Engineer: This site on an ArsR family transcriptional regulator from Cardiobacteriaceae mixes exposed nonpolar side chains with acidic groups and polar loops. How does a 77-residue minibinder cover the greasy parts while satisfying the polar ones?

Target: MMQDAVRAYRRRAILSLLEYDSDYRLSLDMLDLCLEQTGQNITYDQLQTEIAWLEEQGYISRSHPSPNLTMVTLTDRGLEIARGKARAHGIRDLRPSELRDIEARR

Starting binder: MKKISLEKFLRNFKKVLKKIKKRVKKAKTKKEKKVFVKEFRFFAKIMKKNYPDFSDEEKELFKIFMKKVRKLLKKLL

Predicted structure:
Amino acid sequence: MMQDAVRAYRRRAILSLLEYDSDYRLSLDMLDLCLEQTGQNITYDQLQTEIAWLEEQGYISRSHPSPNLTMVTLTDRGLEIARGKARAHGIRDLRPSELRDIEARR
Amino acid sequence: MKKISLEKFLRNFKKVLKKIKKRVKKAKTKKEKKVFVKEFRFFAKIMKKNYPDFSDEEKELFKIFMKKVRKLLKKLL
Repeated sequence: MMQDAVRAYRRRAILSLLEYDSDYRLSLDMLDLCLEQTGQNITYDQLQTEIAWLEEQGYISRSHPSPNLTMVTLTDRGLEIARGKARAHGIRDLRPSELRDIEARR
Repeated sequence: MKKISLEKFLRNFKKVLKKIKKRVKKAKTKKEKKVFVKEFRFFAKIMKKNYPDFSDEEKELFKIFMKKVRKLLKKLL
């Protein structure tokens, strides 16, 4: 319950970061850096857990262009969720202000 | 409105700088270096988004932080 809410916030944060990138694609290390700076208080292992969950749902895909680089990319469905065109169980709903900010950048 | 105490602001910078140093050492191939440089532009965009809301002290720390990061990035090039 409380743990579910924390995970829902983290998943939203990850999708929002990916959507903000012009290519919808960030390395796992860059996601970790951005989440650290925004005060999400997430460990690297916890980040990997949420990435695995998001991939299982079909919202992101992972690739490994080199041994030291894991890239995370939004799928078409993940982009819909990130922009609030659809809701997803286990992911926090976007607030109206967040929706406005997304629309203002398009 | 998200406000961060000066103490938390400094602590986050130190953690982030430490992670950037690790990433610079970790990048071995030309591809890995290119990705990190490109992604730092993204990171700077995230940081600059909140810059107008920073206090004068936080703005000064941010400038020092960005100088240090630019120095680290030169080692990749």

Analyst: Binder helix 1 lies along target D29 to Q37, while helix 2 spans target Y20, S27, M30 and the P65 to L69 loop. The structures and binding effects, however plausible, are computed rather than measured. Each variant is built on the reference, the best design so far.

Engineer: Binder E39, in helix 2, hydrogen-bonds to the backbone and side chain of target S27 and touches M30. How would you classify E39Y?

Analyst: Strongly affinity-reducing, by prediction. The tyrosine meets target M30, L33, C34 and Q37 in a shifted pose. Those contacts apparently cannot replace the bonds to S27.

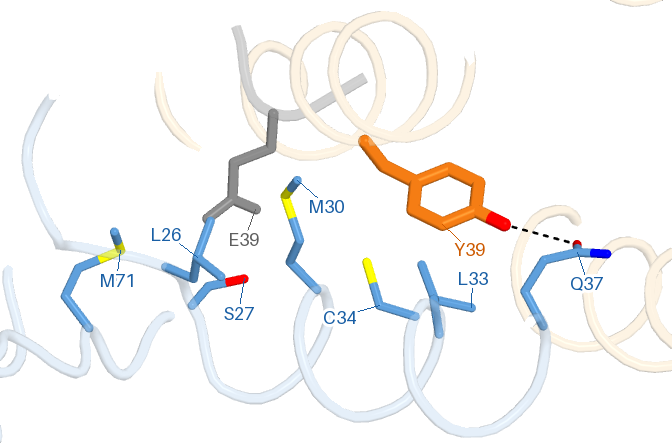
E39Y near target S27, M30 and Q37, with the old side chain gray, the new orange and target residues blue. Each close-up shows one of several predicted models, with close polar atoms joined by dashes; only those that persist from model to model count as bonds in the text.

Engineer: Binder K26 pairs with target D29 and bonds to N68, while binder V35 rests against target L69 and M71. Does K26Q with V35L strengthen binding?

Analyst: No, predicted binding weakens. Leucine keeps valine's partners, but glutamine has no lasting contact. The lost salt bridge may matter, though neither edit is isolated.

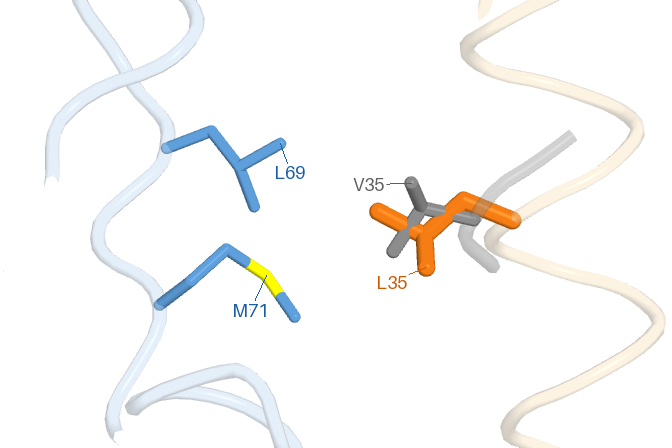
V35L beside target L69 and M71.

Engineer: At those same positions, can K26R with V35T out-bind the reference?

Analyst: No, it is predicted to tie. Arginine keeps the bridge to target D29, as expected of another long cation, and threonine touches only L69.

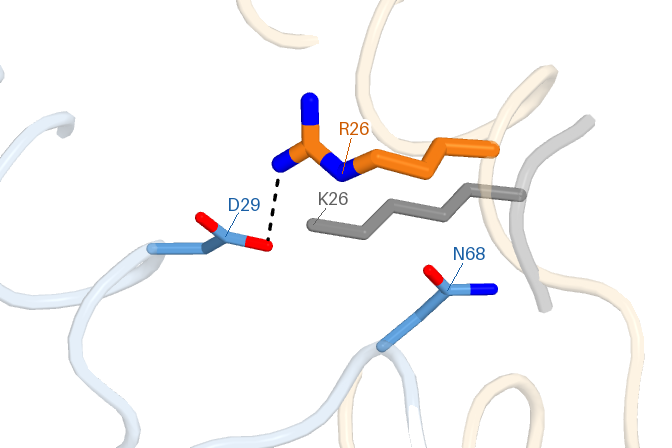
K26R beside target D29 and N68.

Engineer: E39V replaces the partner of target S27, and M47L changes a residue touching target Q37. How does the pair classify?

Analyst: As sharply reducing predicted affinity. The pose moves, valine meets target M30 and L33, and leucine finds no stable partner. Valine's side chain cannot hydrogen-bond to S27, a plausible cause given E39Y.

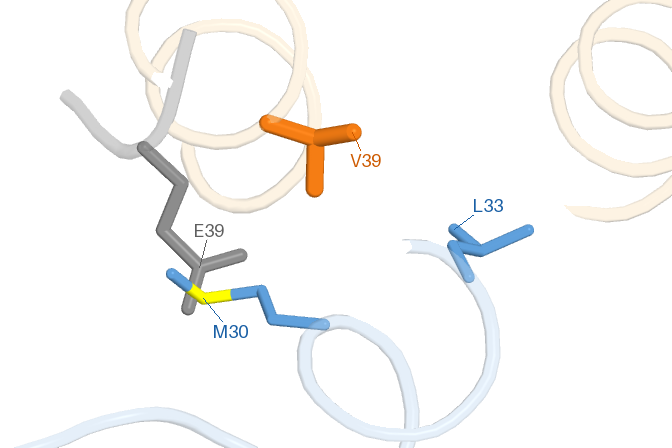
E39V near target M30 and L33, with the old binder overlaid on the new pose.

Engineer: Binder V16, in helix 1, contacts target L33 and Q37. Does V16Y bring stronger binding?

Analyst: No, modelled binding weakens. Tyrosine reaches target M30 and L33, but the binder shifts and its K19 loses the bridge to target E36. The rigid ring may fit poorly here.

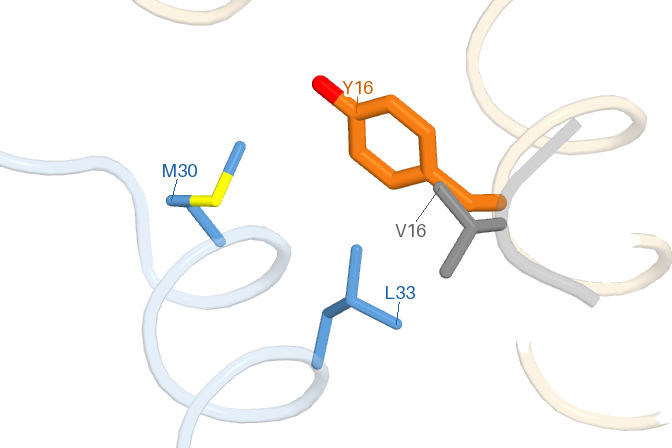
V16Y near target M30 and L33, with the old binder overlaid on the new pose.

Engineer: Binder I20 touches target L33. Can I20W, with K26Q replacing the lysine paired to target D29, out-bind the reference?

Analyst: No, the prediction is a tie. Tryptophan covers target M30 and L33, while glutamine only grazes N68. Extra nonpolar burial may offset the missing bridge.

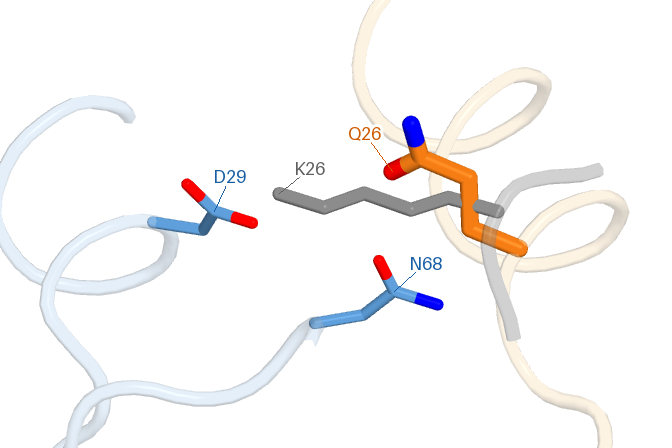
K26Q beside target D29 and N68.

Engineer: How would you classify V16A, which trims the valine against target L33 and Q37?

Analyst: Affinity-enhancing in the prediction, so it joins the reference. Alanine only brushes those residues, but the backbone of binder N12 now bonds to target Q37, and binder I46 reaches target L17. Removing the branched side chain may let the helices settle differently.

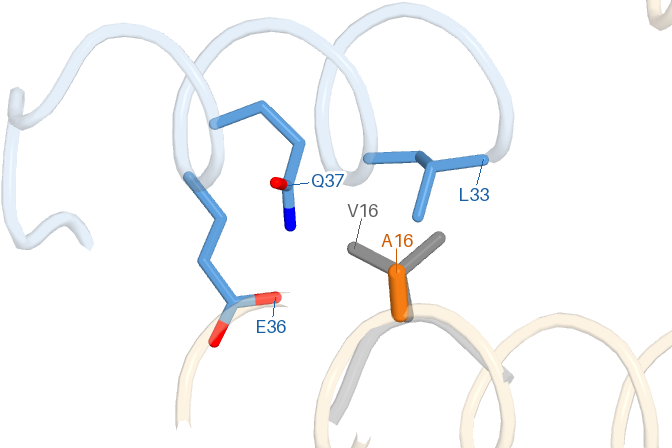
V16A near target L33, E36 and Q37.

Engineer: In helix 2, binder E32 hydrogen-bonds to target S66 and N68, and binder K38 pairs with target D23. Does E32S with K38L strengthen binding?

Analyst: No, predicted binding weakens greatly. The binder cannot be placed reliably, so its contacts are unknown. Removing two polar anchors together may be responsible.

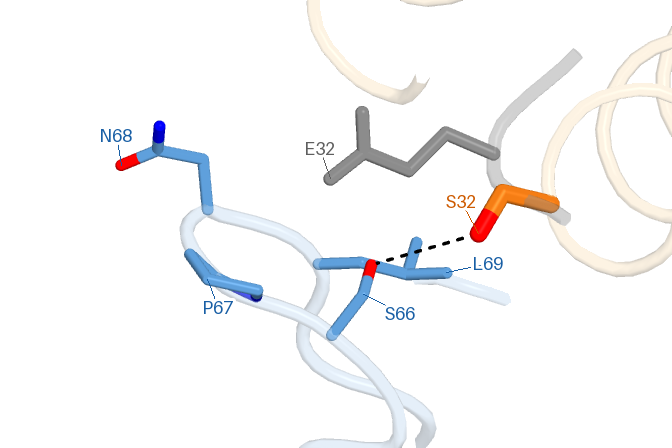
E32S with target S66, P67, N68 and L69.

Engineer: Binder F42 nestles among target L17, Y20, D21, L26 and C34. Can F42R out-bind the reference?

Analyst: No, it is predicted to fall far short. Arginine forms salt bridges with target D21 and D23 but leaves the nonpolar patch. Charge pairs, which compete with water, probably cannot repay that lost burial.

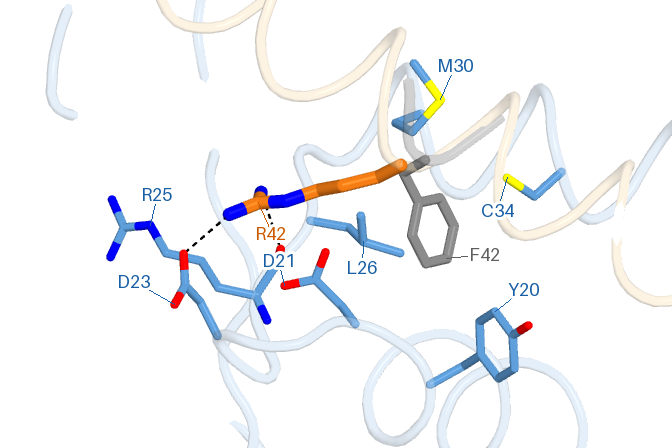
F42R near target Y20, D21, D23 and R25.

Engineer: How does E32I classify, replacing the glutamate bonded to target S66 and N68?

Analyst: Affinity-reducing, as computed. Isoleucine lies against target P65 and L69, and binder K19 loses both salt bridges. The loop seems to prefer a hydrogen-bonding partner.

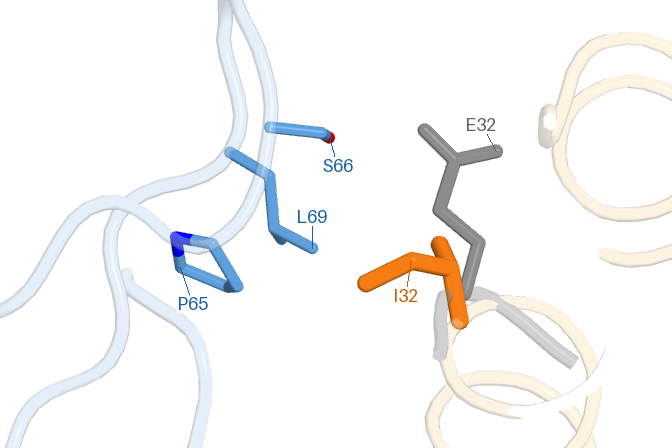
E32I near target P65, S66 and L69, with the old binder overlaid on the new pose.

Engineer: Binder K15 leans on target E36, and binder E39 bonds to target S27. Does K15I with E39D bind more strongly?

Analyst: No, binding is expected to weaken. Isoleucine hardly reaches E36, and the shorter aspartate holds the side chain of S27 but not its backbone. Either edit could contribute.

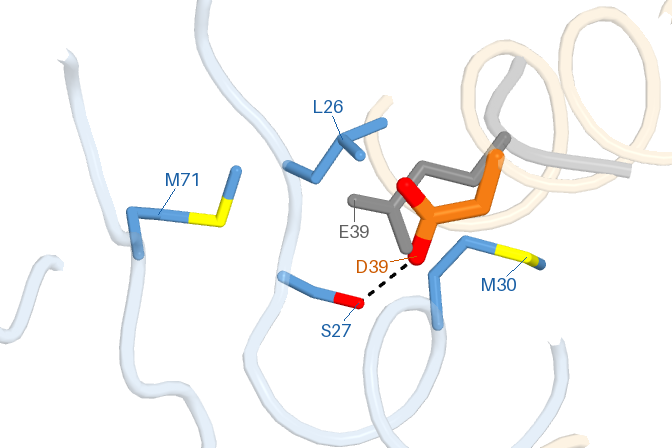
E39D near target L26, S27 and M30.

Engineer: Binder F42 fills the patch around target L17, and binder F43 touches target M30, L33 and Q37. Can F42Y with F43Y beat the reference?

Analyst: No, they tie in the prediction. Both rings keep their partners, and binder Y42 adds a bond to the backbone of target L17. That bond may merely repay stripping water from the hydroxyl.

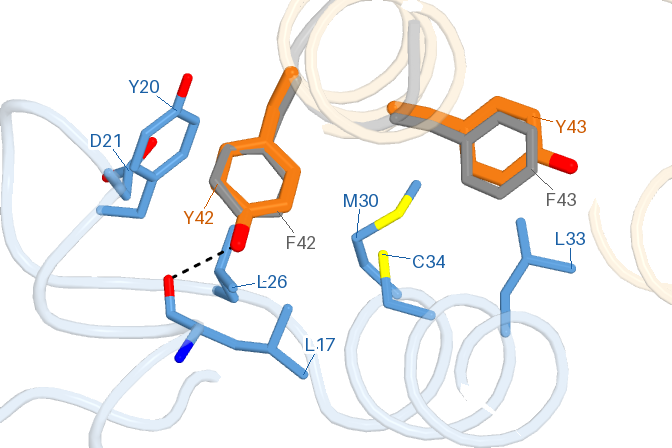
F42Y and F43Y among target L17, Y20, M30 and L33.

Engineer: The backbone of binder N12 bonds to target Q37, and binder A16 skims target L33 and Q37. How would you classify N12M with A16M?

Analyst: Predicted to enhance affinity, so both are kept. Binder M12 covers target E36 and Q37, and binder M16 covers target L33 and E36. Flexible, unbranched methionine may fit where tyrosine does not, though the credit cannot be divided.

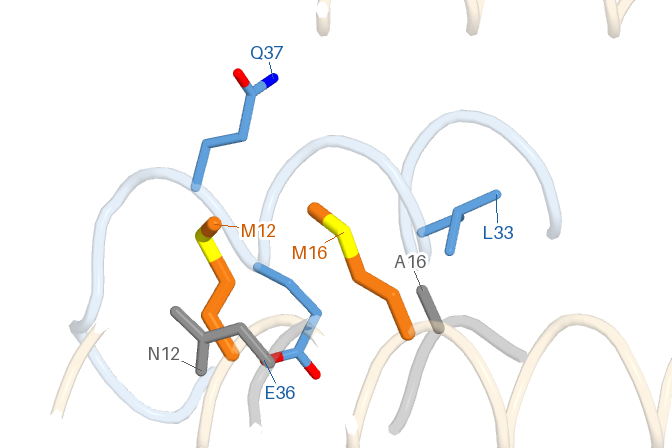
N12M and A16M beside target L33, E36 and Q37.

Engineer: Binder F43 now sits on target M30 and L33. Does F43L bring stronger binding?

Analyst: No, computed binding weakens. Leucine touches the same residues, so the contacts do not explain the loss. A ring may simply fill the space better.

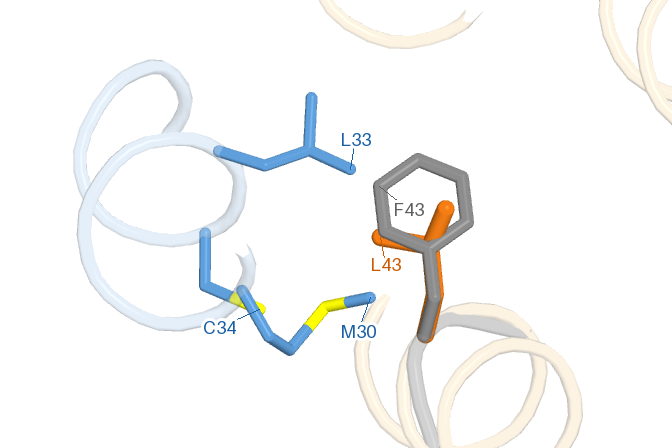
F43L beside target M30, L33 and C34.

Engineer: Binder R23 bonds to target S27 and touches D29, while binder K45 lies against target Y20. Can R23M with K45R out-bind the reference?

Analyst: Yes, it is predicted to, and both edits carry forward. Methionine contacts target D29 and M30, while arginine stays on Y20 and adds a bond to its backbone. Either the nonpolar cover or the new bond could help.

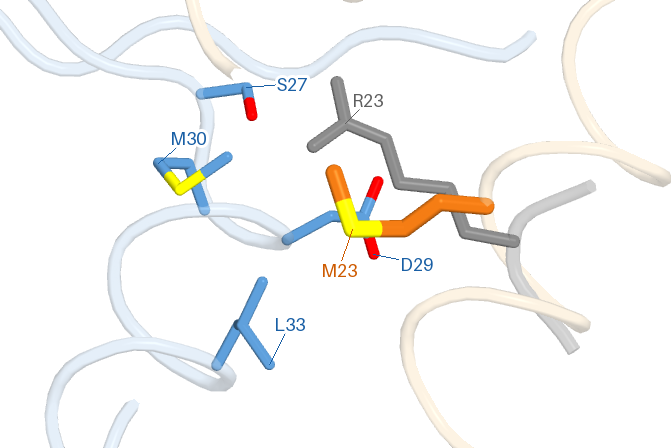
R23M near target S27, D29 and M30.

Engineer: Binder I20 touches target L33, and binder F42 spans the patch from target L17 to C34. How does I20M with F42L classify?

Analyst: Neutral, by prediction. Methionine keeps L33, and leucine retains target Y20, D21 and M30 while losing L17, L26 and C34. A smaller nonpolar residue seems tolerable, at least in this pairing.

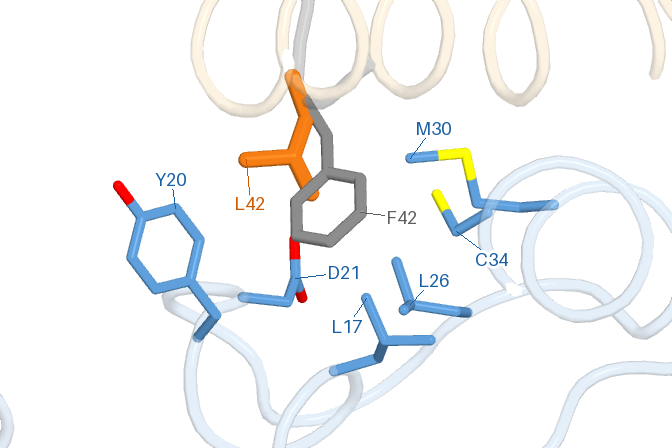
F42L among target L17, Y20, D21 and M30.

Engineer: Binder F13 has no persistent target contact, while binder E39 holds target S27. Does F13K with E39D strengthen binding?

Analyst: No, predicted binding matches the reference. Lysine also finds no partner, and aspartate here keeps both bonds to S27, which probably preserves the anchor.

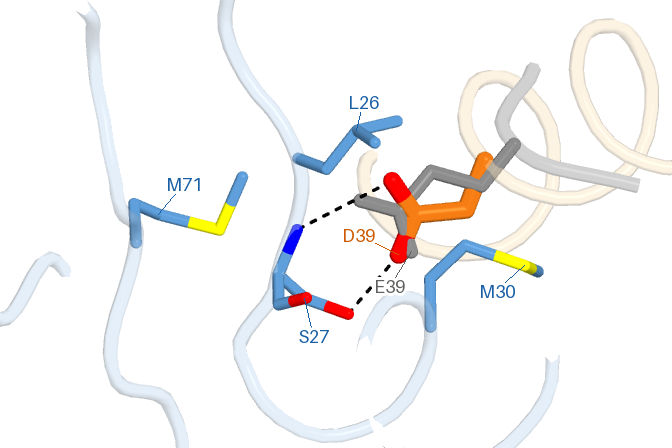
E39D beside target S27, M30 and M71.

Engineer: Binder K31 touches target P65 and bonds to its backbone. Can K31E, with E39D again facing target S27, out-bind the reference?

Analyst: No, a tie is predicted. Binder E31 loses P65, while aspartate again makes both bonds to S27. The lysine's contact appears dispensable.

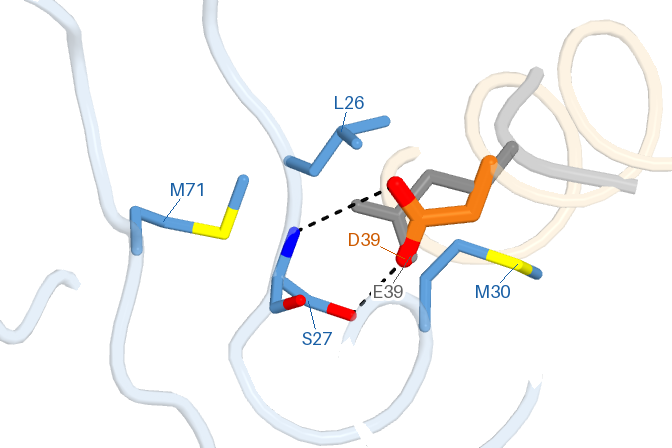
E39D with target L26, S27, M30 and M71.

Engineer: Which design is best overall?

Analyst: The one carrying N12M, V16M by way of alanine, R23M and K45R. It is predicted to bind far better than the start, with a confidently modelled interface.

Final binder: MKKISLEKFLRMFKKMLKKIKKMVKKAKTKKEKKVFVKEFRFFARIMKKNYPDFSDEEKELFKIFMKKVRKLLKKLL

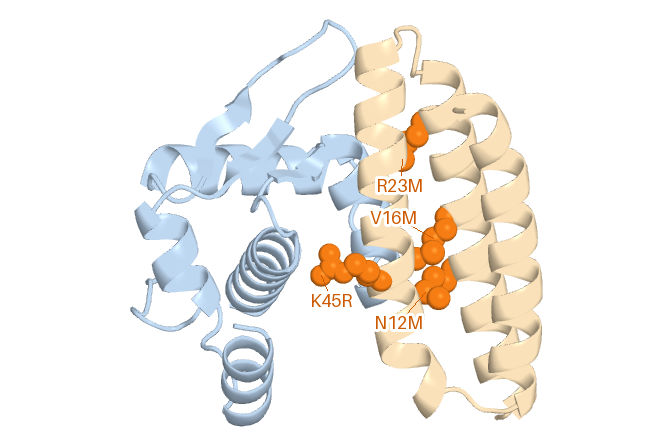
The final complex, with the target pale blue, the binder pale orange and side chains changed from the start as orange spheres.

Engineer: What does this target want from a binder?

Analyst: The predictions favor nonpolar cover held in place by polar anchors. On binder helix 1, that means methionines at 12, 16 and 23 along target D29 to Q37, although each arrives in a paired edit. Positive residues at binder 19 and 26 meet the nearby acids.

On helix 2, they favor a carboxylate at 39 reaching both the backbone and side chain of target S27, and glutamate at 32 for target S66 and N68. Binder 42 suits an aromatic or nonpolar side chain, 43 an aromatic ring, and 45 accommodates arginine against target Y20. They disfavor tyrosine at binder 16, arginine at 42, leucine at 43, and trading either acidic anchor for nonpolar contact.